# Editing a nanobody against a bacterial SRPBCC family protein

The target is a bacterial protein of the SRPBCC family, and the sequence used here may be a single domain of it. The binding site spans several strands, their neighbouring loops and a helix. The binder is a 120-residue nanobody, numbered sequentially along its chain rather than by an antibody scheme.

Target sequence: MASIQKELIIEVDAGRVWSVLRDVAHVDRLFAGVLTGARLDGDVRTVTFANGLVVRERIIGIDDARQRVVYSVLDQPFQHHSASMHVLPEEGERCRFIWISDFLPNSLVEMVSPLVEDGARVMKQNLESGRTPPP

Starting nanobody: EVQLVESGGGLVQAGGSLRLSCAASGFTSDNYQGYWYRQAPGKEREWVAAIFTNGSTVYADSVKGRFTISRDNSKNTVYLQMNSLKPEDTAVYYCNVMLILPGLRVKDYWGQGTQVTVSS

Computed backbone of the complex, before any changes:
């Protein structure tokens, strides 16, 4: 089982970051530059990546008390996928963002790892700039 | 409405090659993701290969280097070129198409399957 853990400091208050992150229907705004669209139907979110990949994700949970969201990619090539994004307060107007992705088969790390790295980078830039890219 | 028809299966000796075709009718769009799956008797269906809207491809480890997925949008067809076939590749092969519609709506379509038998 492949496991990717990405942690970074975001120079924005945890509450503000969480307010954006919990709005799961508009994840494409948060990850603008990597994602180009999103649609939520019930608990299933469809997202499209800039490279043309389309995936469906089940939103497993949104935990406001812990500021944590869990989702699972439903489509092949994944045999198993679970991921979480978690926001923890830090001193000042900062927070720690923790993104964990666990999946099978292991060989998908070659596909997933660059997406996580690029996603984390653009998400941090978008949040710290205070801007939403145009549609 | 939309139908997927697989063809190209058959009996082949180990080390041989086959080319599977999945012809789609009922839509003419290149905004889709194509997939091949297979199911051997008594086993769960397993994913084999995918081709995405931008033409990039991904393969299951068991077939990487031997199988190639491709598509021809002028014929509305997805292909699976299978080389260096092994008896373990014996299965019914299924085509699946994920059609992406306006508003990011998604529809899945499945073919009926085509038998591939690899003899030693």
């Amino acid at each position: 089982m492949a496991s990717i853990q990405k942690e970074l400091i975001i120079e924005v208050d945890a509450g503000r970051v969480w307010s954006v992150l919990r709005d799961v229907a508009h994840v494409d705004r948060l990850f603008a530059g990597v994602l180009t669209g999103a649609r939520l139907d019930g608990d299933v979110r469809t997202v499209t990546f800039a490279n043309g990949l389309v995936v469906r994700e089940r939103i497993i949970g949104i935990d406001d008390a812990r500021q944590r969201v869990v989702y699972s990619v439903l489509d092949q090539p994944f045999q198993h996928h679970s991921a979480s994004m978690h926001v923890l307060p830090e001193e000042g107007e900062r927070c720690r963002f923790i993104w964990i992705s666990d999946f099978l088969p292991n060989s998908l790390v070659e596909m997933v790892s660059p997406l996580v790295e690029d996603g984390a980078r653009v998400m941090k830039q978008n949040l710290e700039s205070g801007r939403t890219p145009p549609p | 409405e939309v139908q997927l028809v697989e063809s190209g299966g058959g009996l082949v000796q180990a080390g041989g090659s086959l080319r599977l075709s999945c012809a789609a009718s009922g839509f003419t769009s290149d905004n889709y993701q194509g997939y091949w799956y297979r199911q051997a008797p008594g086993k769960e269906r397993e994913w084999v290969a995918a081709i995405f809207t931008n033409g990039s491809t991904v393969y299951a480890d068991s077939v990487k280097g031997r199988f190639t997925i491709s598509r021809d949008n002028s014929k509305n067809t997805v292909y699976l070129q299978m080389n260096s076939l092994k008896p373990e590749d014996t299965a019914v092969y299924y085509c699946n198409v994920m059609l992406i519609l306006p508003g990011l709506r998604v529809k899945d379509y499945w073919g009926q399957g085509t038998q591939v038998t690899v003899s030693s």

All structures and outcomes here are computed, with each effect drawn from a model's assessment of the interface rather than from measurement.

At the start, the nanobody's CDR3 lies across the target's Arg39, Val54, Arg56 and Asp75, while CDR2 meets target residues Asn51 to Leu53. CDR1 and the framework reach the target's Val54, Gln76, Pro77 and Ser107. Every edit is in the nanobody, and each trial is compared with the parent, the best design up to that point.

## Trial 1: p.Tyr35Val + p.Ile100Trp

Tyr35 in CDR1 rests against the target's Gln76, and Ile100 in CDR3 against its Val54. With the first made smaller and the second larger, the modelled interface deteriorates sharply. No reliable pose emerges. Valine may leave a gap, or tryptophan may crowd a spot suited to an aliphatic chain, but the two effects cannot be separated.

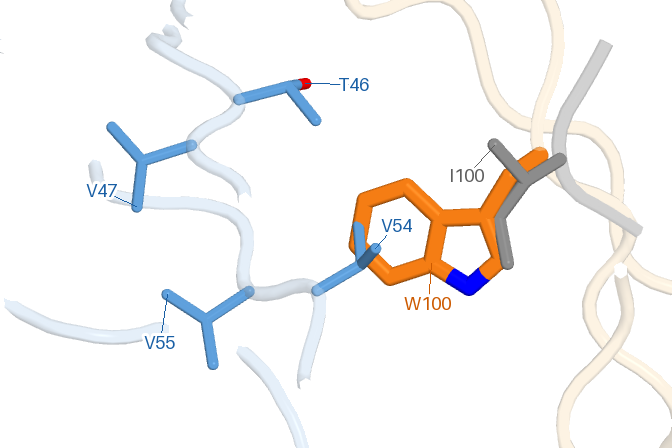
The p.Ile100Trp variant is laid onto the parent's pose near target Thr46, Val47, Val54 and Val55, with the old side chain gray, the new one orange and target residues blue. Each close-up shows one of several predicted models, with close polar atoms joined by dashes; the text goes by what most predictions agree on, which may be fewer bonds.

## Trial 2: p.Leu104Phe

Leu104 in CDR3 sits on a strand patch formed by the target's Ala38, Arg39, Thr46, Val47 and Thr48. Phenylalanine here ranks far lower, and the model cannot place the nanobody with confidence. Both side chains are hydrophobic, so shape is the likely problem: a flat, rigid ring may not settle where leucine's branched tip does.

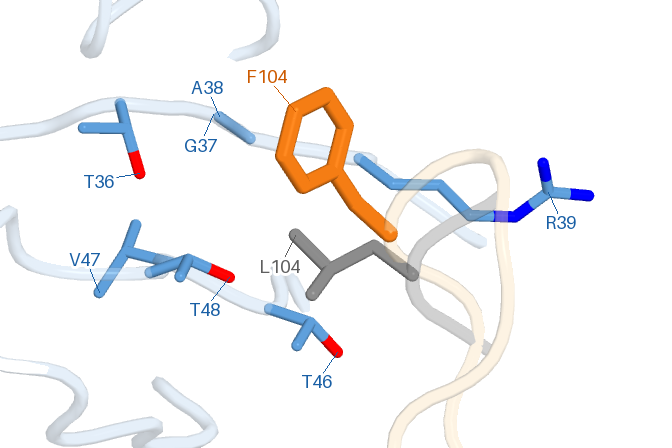
The p.Leu104Phe edit is shown with target Thr36 to Arg39 and Thr46 to Thr48.

## Trial 3: p.Met98Gln + p.Lys107Arg

Both positions are in CDR3, where Met98 touches the target's Asp75 and Lys107 has no consistent target partner. Predicted binding is reduced.

Gln98 lies against the target's Gln76 and hydrogen-bonds to its backbone, while Arg107 also finds no lasting partner. The pose shifts: the nanobody's Tyr35 and Trp47 leave target Gln76 for Pro77 and Leu108 respectively, and its Asp61 loses a hydrogen bond to target Ser107. The new bond apparently does not repay the rearrangement, though neither edit is tested alone.

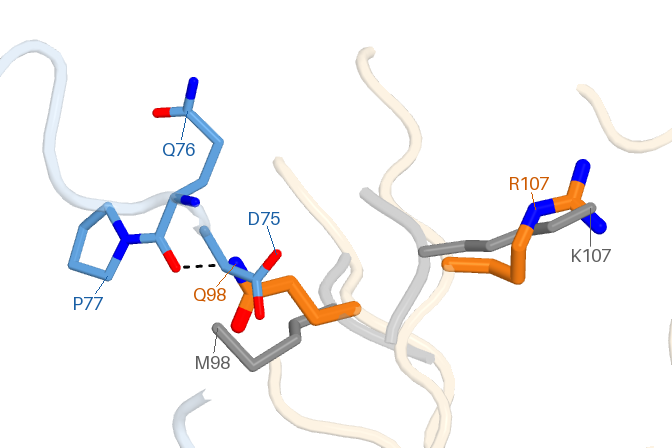
The p.Met98Gln + p.Lys107Arg edits appear with target Asp75, Gln76 and Pro77, the old binder laid onto the new pose.

## Trial 4: p.Leu104Tyr

This edit puts a ring with a polar hydroxyl in place of the leucine covering the target's Ala38, Arg39 and Thr46 to Thr48. It is predicted to diminish binding, plainly though less severely than phenylalanine. The pose is too uncertain to explain that difference, but both results suggest that an aromatic ring fits this patch poorly.

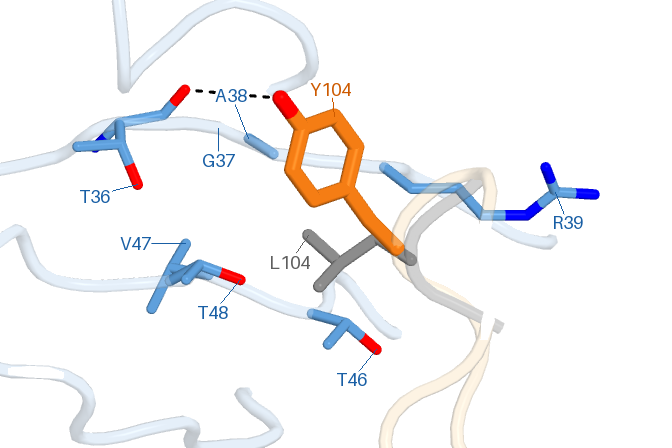
The p.Leu104Tyr edit is drawn beside target Thr36 to Arg39 and Thr46 to Thr48.

## Trial 5: p.Ile100Pro + p.Asp108Pro

In CDR3, Ile100 contacts the target's Val54 and Asp108 forms a salt bridge with its Arg56. The double proline variant ranks much lower and has no dependable pose. Proline restricts the backbone and removes an amide hydrogen, so either edit could distort the loop, besides removing the original side chain.

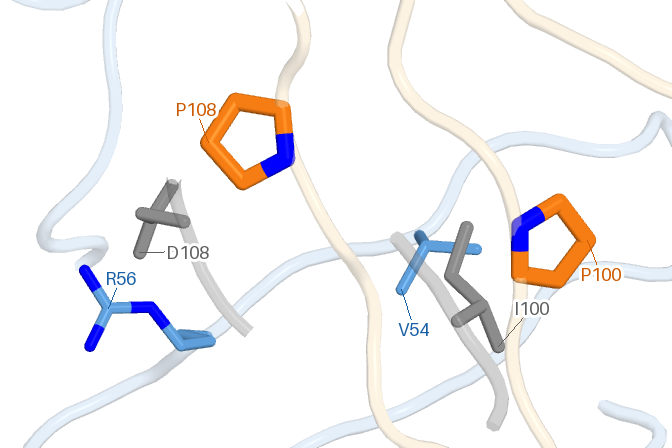
The p.Ile100Pro + p.Asp108Pro edits are shown with target Val54 and Arg56.

## Trial 6: p.Asn54Gln + p.Gly103Pro

Asn54 in CDR2 touches the target's Asn51, and the backbone of Gly103 in CDR3 hydrogen-bonds to its Arg39. Predicted binding is essentially unchanged, and the parent stays.

Gln54 reaches the target's Gly52 as well as Asn51. Pro103 keeps the backbone bond to Arg39, although the neighbouring Leu104 loses touch with target Val47. The loop seems able to accommodate proline here, though a small gain and a small loss could be cancelling.

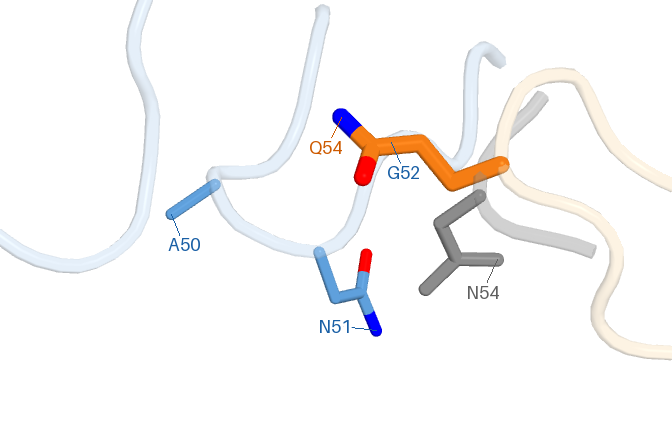
The p.Asn54Gln edit is seen next to target Ala50, Asn51 and Gly52.

## Trial 7: p.Met98Ile + p.Leu104Gly

Met98 lies against the target's Asp75, and Leu104 covers the patch around its Arg39 and Thr46. Together these edits greatly reduce predicted binding, leaving no trustworthy pose. Glycine removes the packing side chain and loosens the loop, which is a plausible cause, but the branched isoleucine at 98 may contribute too.

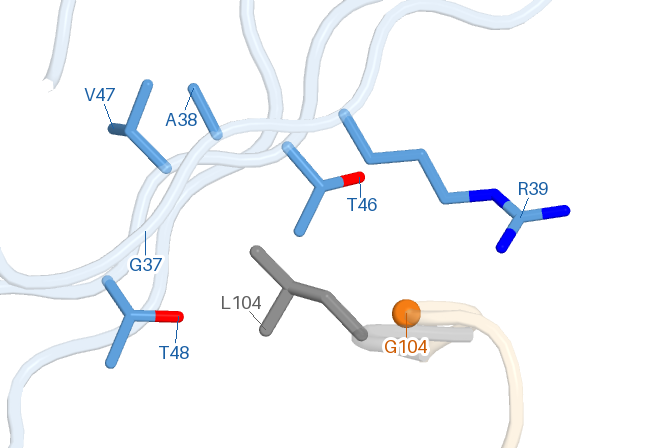
The p.Leu104Gly edit is shown with target Gly37 to Arg39 and Thr46 to Thr48.

## Trial 8: p.Met98Glu

Here the neutral methionine beside the target's Asp75 becomes an acid, with no other edit. The modelled interface deteriorates severely. Without a confident pose the reason is an inference: glutamate would bring negative charge close to Asp75 and would be costly to shield from water. This fits the earlier losses with glutamine and isoleucine if methionine's flexible, nonpolar chain is what suits the space.

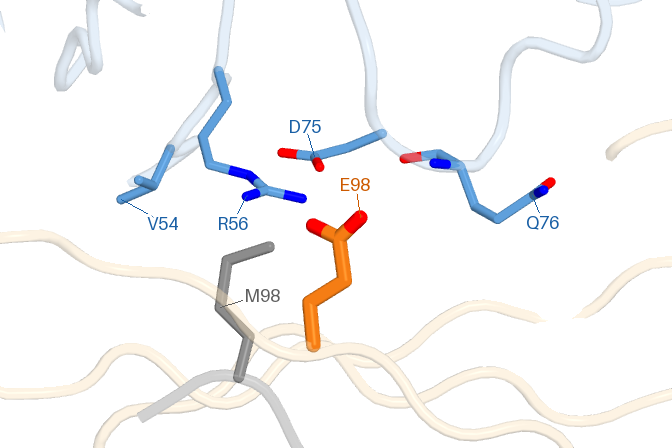
The p.Met98Glu edit is drawn among target Val54, Arg56, Asp75 and Gln76.

## Trial 9: p.Asn54Thr

The CDR2 asparagine that touches the target's Asn51 becomes threonine. Predicted binding is improved, and this design becomes the parent.

Thr54 now packs against the target's Gly52. Glycine leaves its backbone exposed, and a compact side chain with a methyl and a hydroxyl may sit against it neatly. The longer glutamine also reached Gly52 with no net gain in its paired trial, so fit probably matters more than the contact alone.

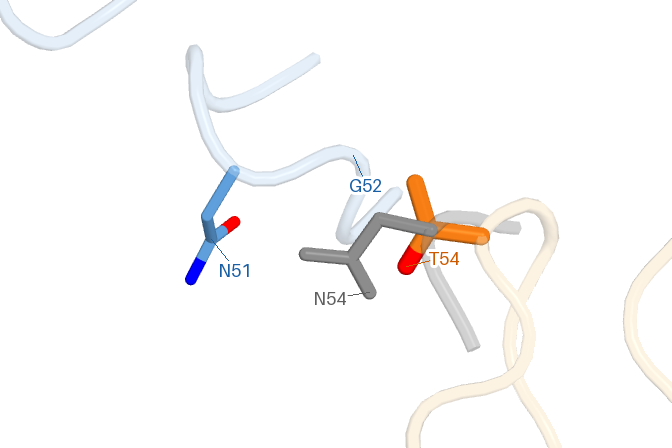
The p.Asn54Thr edit is shown beside target Asn51 and Gly52.

## Trial 10: p.Gly103Tyr + p.Asp108Tyr

Tyrosines replace Gly103, whose backbone bonds to the target's Arg39, and Asp108, the partner of its Arg56. The variant ranks far below the parent.

Tyr103 makes no sustained target contact. Tyr108 hydrogen-bonds to the target's Asp75 and lies against Asp75 and Gln76. The pose moves, and despite some new packing, the nanobody's Trp47, Val58 and Asp61 lose their contacts with target Gln76, Pro77 and Ser107 respectively. Giving up both arginine interactions while adding bulk probably outweighs the gains.

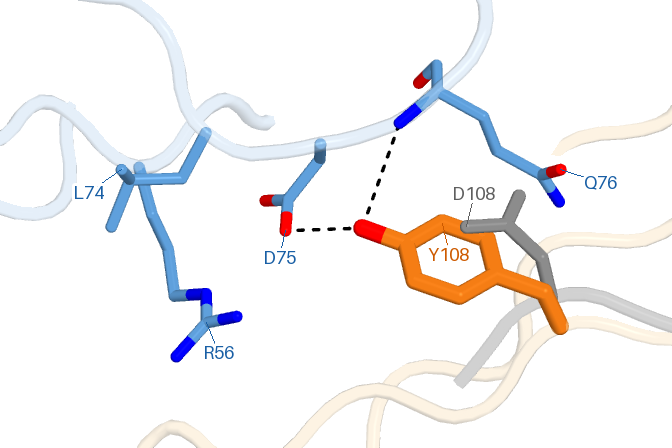
The p.Asp108Tyr edit appears with target Arg56, Leu74, Asp75 and Gln76, the old binder laid onto the new pose.

## Trial 11: p.Thr54Val + p.Ile100Asn

The nanobody's Thr54 rests on target Gly52, and its Ile100 on target Val54. This pair is predicted to diminish binding greatly, and the pose becomes uncertain. Valine keeps threonine's shape but lacks its hydroxyl, while asparagine puts a polar amide against a hydrophobic partner. Either mismatch could account for the loss.

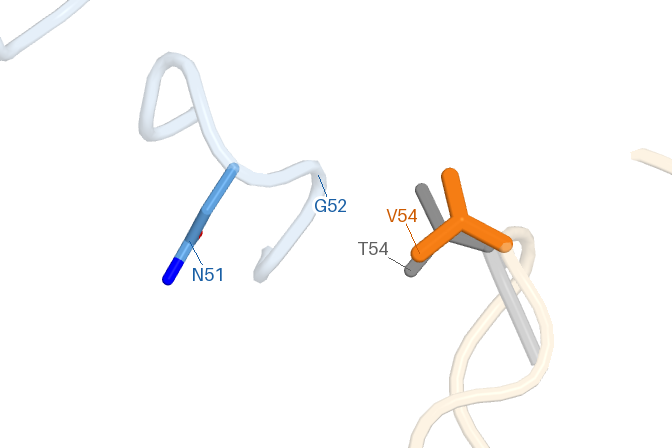
The p.Thr54Val variant is laid onto the parent's pose near target Asn51 and Gly52.

## Trial 12: p.Leu104Ile

In the current parent, Leu104 touches the target's Gly37, Ala38, Arg39, Thr46 and Val47. Its isomer isoleucine ranks lower.

Ile104 retains only Arg39 and Thr46, and new contacts from the nanobody's Phe52 to target Gly52 and Met111 do not compensate. Branching nearer the backbone seems to keep the side chain from spreading over the patch. As with the aromatic edits, hydrophobicity without leucine's shape appears insufficient.

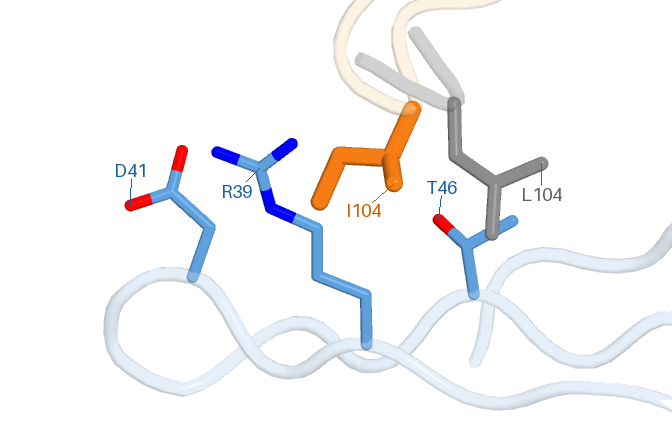
The p.Leu104Ile edit is shown with target Arg39, Asp41 and Thr46, the old binder laid onto the new pose.

## Trial 13: p.Gln33Met + p.Val106Tyr

Gln33 in CDR1 hydrogen-bonds to the backbone of the target's Val54, and Val106 in CDR3 leans on its Arg56. Predicted binding falls steeply, and the model settles on no convincing pose. Methionine cannot supply the amide's hydrogen bond, and tyrosine may be too large beside Arg56. The trial does not tell which matters more.

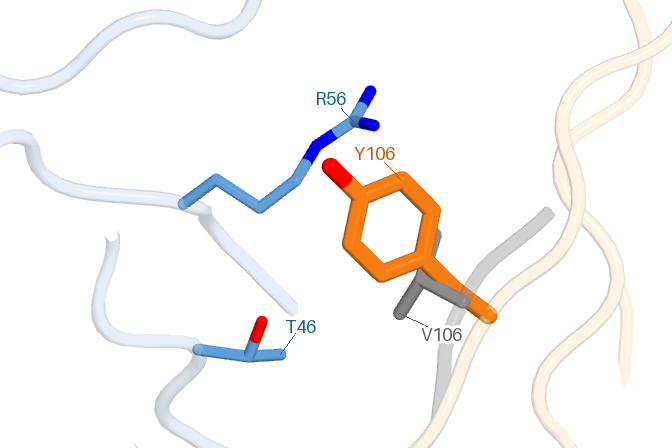
The p.Val106Tyr variant is laid onto the parent's pose near target Thr46 and Arg56.

## Trial 14: p.Tyr35Trp + p.Ile100Leu

Tyr35 contacts the target's Gln76, and Ile100 its Val54. With tryptophan and leucine in their places, the modelled interface improves, and both edits pass into the new parent.

Trp35 packs against the target's Pro77 and Met111, while Leu100 keeps the Val54 contact. In the framework, Tyr37 gains target Pro77, Glu44 hydrogen-bonds to target Gln79, and Trp47 replaces Asp61 as the partner of target Ser107. Trp47 also leaves target Gln76, and CDR2's Val58 leaves Pro77. The broad indole plausibly suits the nonpolar proline and methionine, but the gain belongs to the pair of edits.

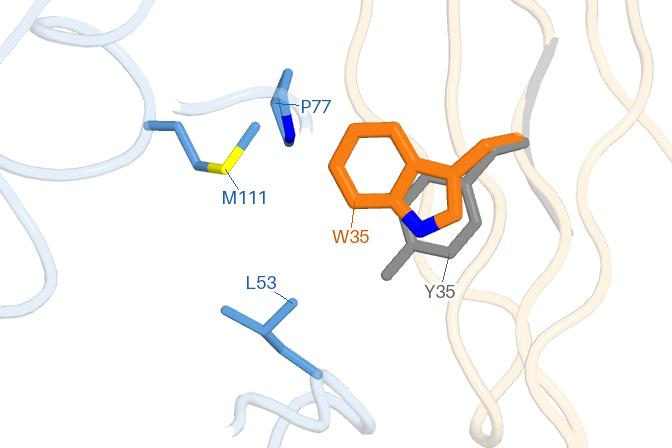
The p.Tyr35Trp edit appears with target Leu53, Pro77 and Met111, the old binder laid onto the new pose.

## Trial 15: p.Phe52Met + p.Thr54Trp

In this parent's CDR2, Phe52 covers the target's Asn51, Gly52 and Leu53. Thr54 touches target Asn51 and Gly52 and hydrogen-bonds to the Asn51 backbone. The edited design ranks far lower, with no well-defined pose. Methionine gives up the ring's flat surface, and tryptophan replaces a small hydrogen-bonding group with considerable bulk, so either may spoil the close approach to this loop.

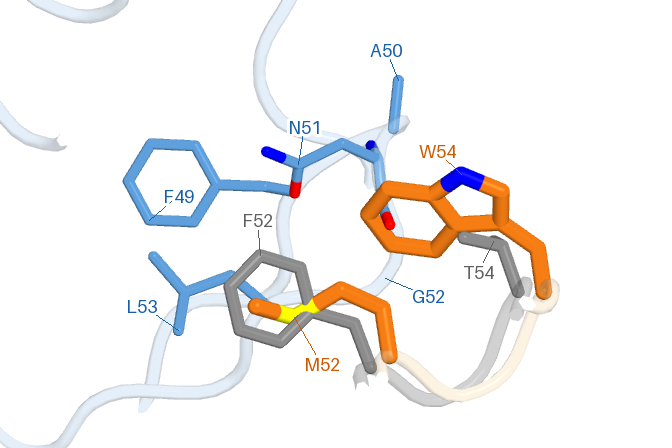
The p.Phe52Met + p.Thr54Trp variant is laid onto the parent's pose near target Phe49 to Leu53.

## Trial 16: p.Asp108Gln

A neutral amide replaces the aspartate that forms a salt bridge with the target's Arg56. The design ranks about level with the parent, and the edit is not kept.

Gln108 instead touches and hydrogen-bonds to the target's Asp75, while the nanobody's Thr53 loses its packing on target Gly52. One polar interaction seems to substitute for another. Loss of the salt bridge alone is therefore unlikely to explain the earlier proline and tyrosine results.

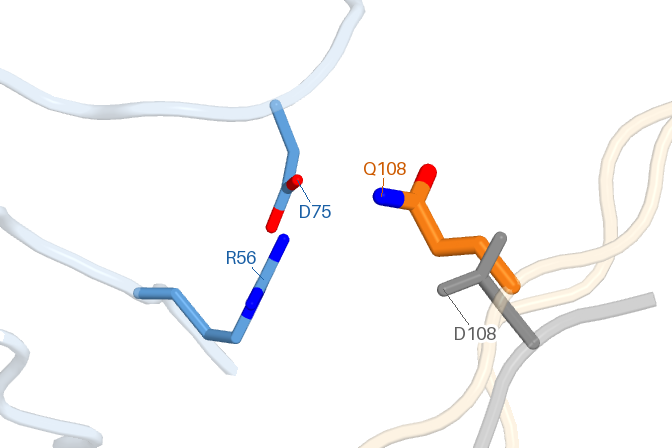
The p.Asp108Gln edit is shown with target Arg56 and Asp75.

## The resulting design and the target's preferences

The best design comes from trial 14 and carries p.Tyr35Trp + p.Asn54Thr + p.Ile100Leu. It ranks far higher than the starting nanobody, and its interface is modelled with confidence.

Final nanobody: EVQLVESGGGLVQAGGSLRLSCAASGFTSDNYQGWWYRQAPGKEREWVAAIFTTGSTVYADSVKGRFTISRDNSKNTVYLQMNSLKPEDTAVYYCNVMLLLPGLRVKDYWGQGTQVTVSS

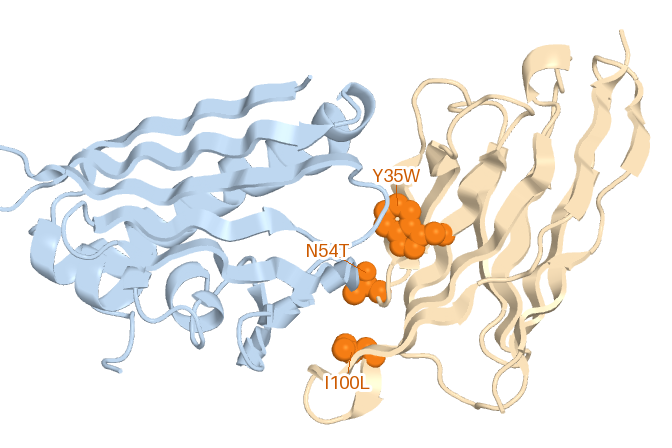
The whole final complex is shown with the target pale blue, the binder pale orange and the side chains that differ from the start as orange spheres.

The predictions favor leucine at nanobody position 104, against the target's Gly37 to Arg39, and methionine at 98, beside its Val54 and Asp75. They favor compact threonine at 54, against the target's Asn51 and Gly52. As a pair, they favor tryptophan at 35, on target Pro77 and Met111, and aliphatic leucine at 100, on target Val54.

The nanobody's Gln33, Phe52 and Val106 supply a hydrogen bond, aromatic cover and compact packing, and seem worth keeping, although each is edited only alongside another position. There is some latitude at 108, where aspartate or glutamine finds a polar partner, and at 103, where glycine or proline preserves the backbone bond to target Arg39.

The clearest edits to avoid are an aromatic ring or isoleucine at 104 and an acid at 98. Paired trials also caution against tryptophan, proline or asparagine at 100, and against bulky rings at 54, 103, 106 and 108. Overall, the predictions favor closely fitted nonpolar side chains that leave the hydrogen bonds to the target's backbone intact.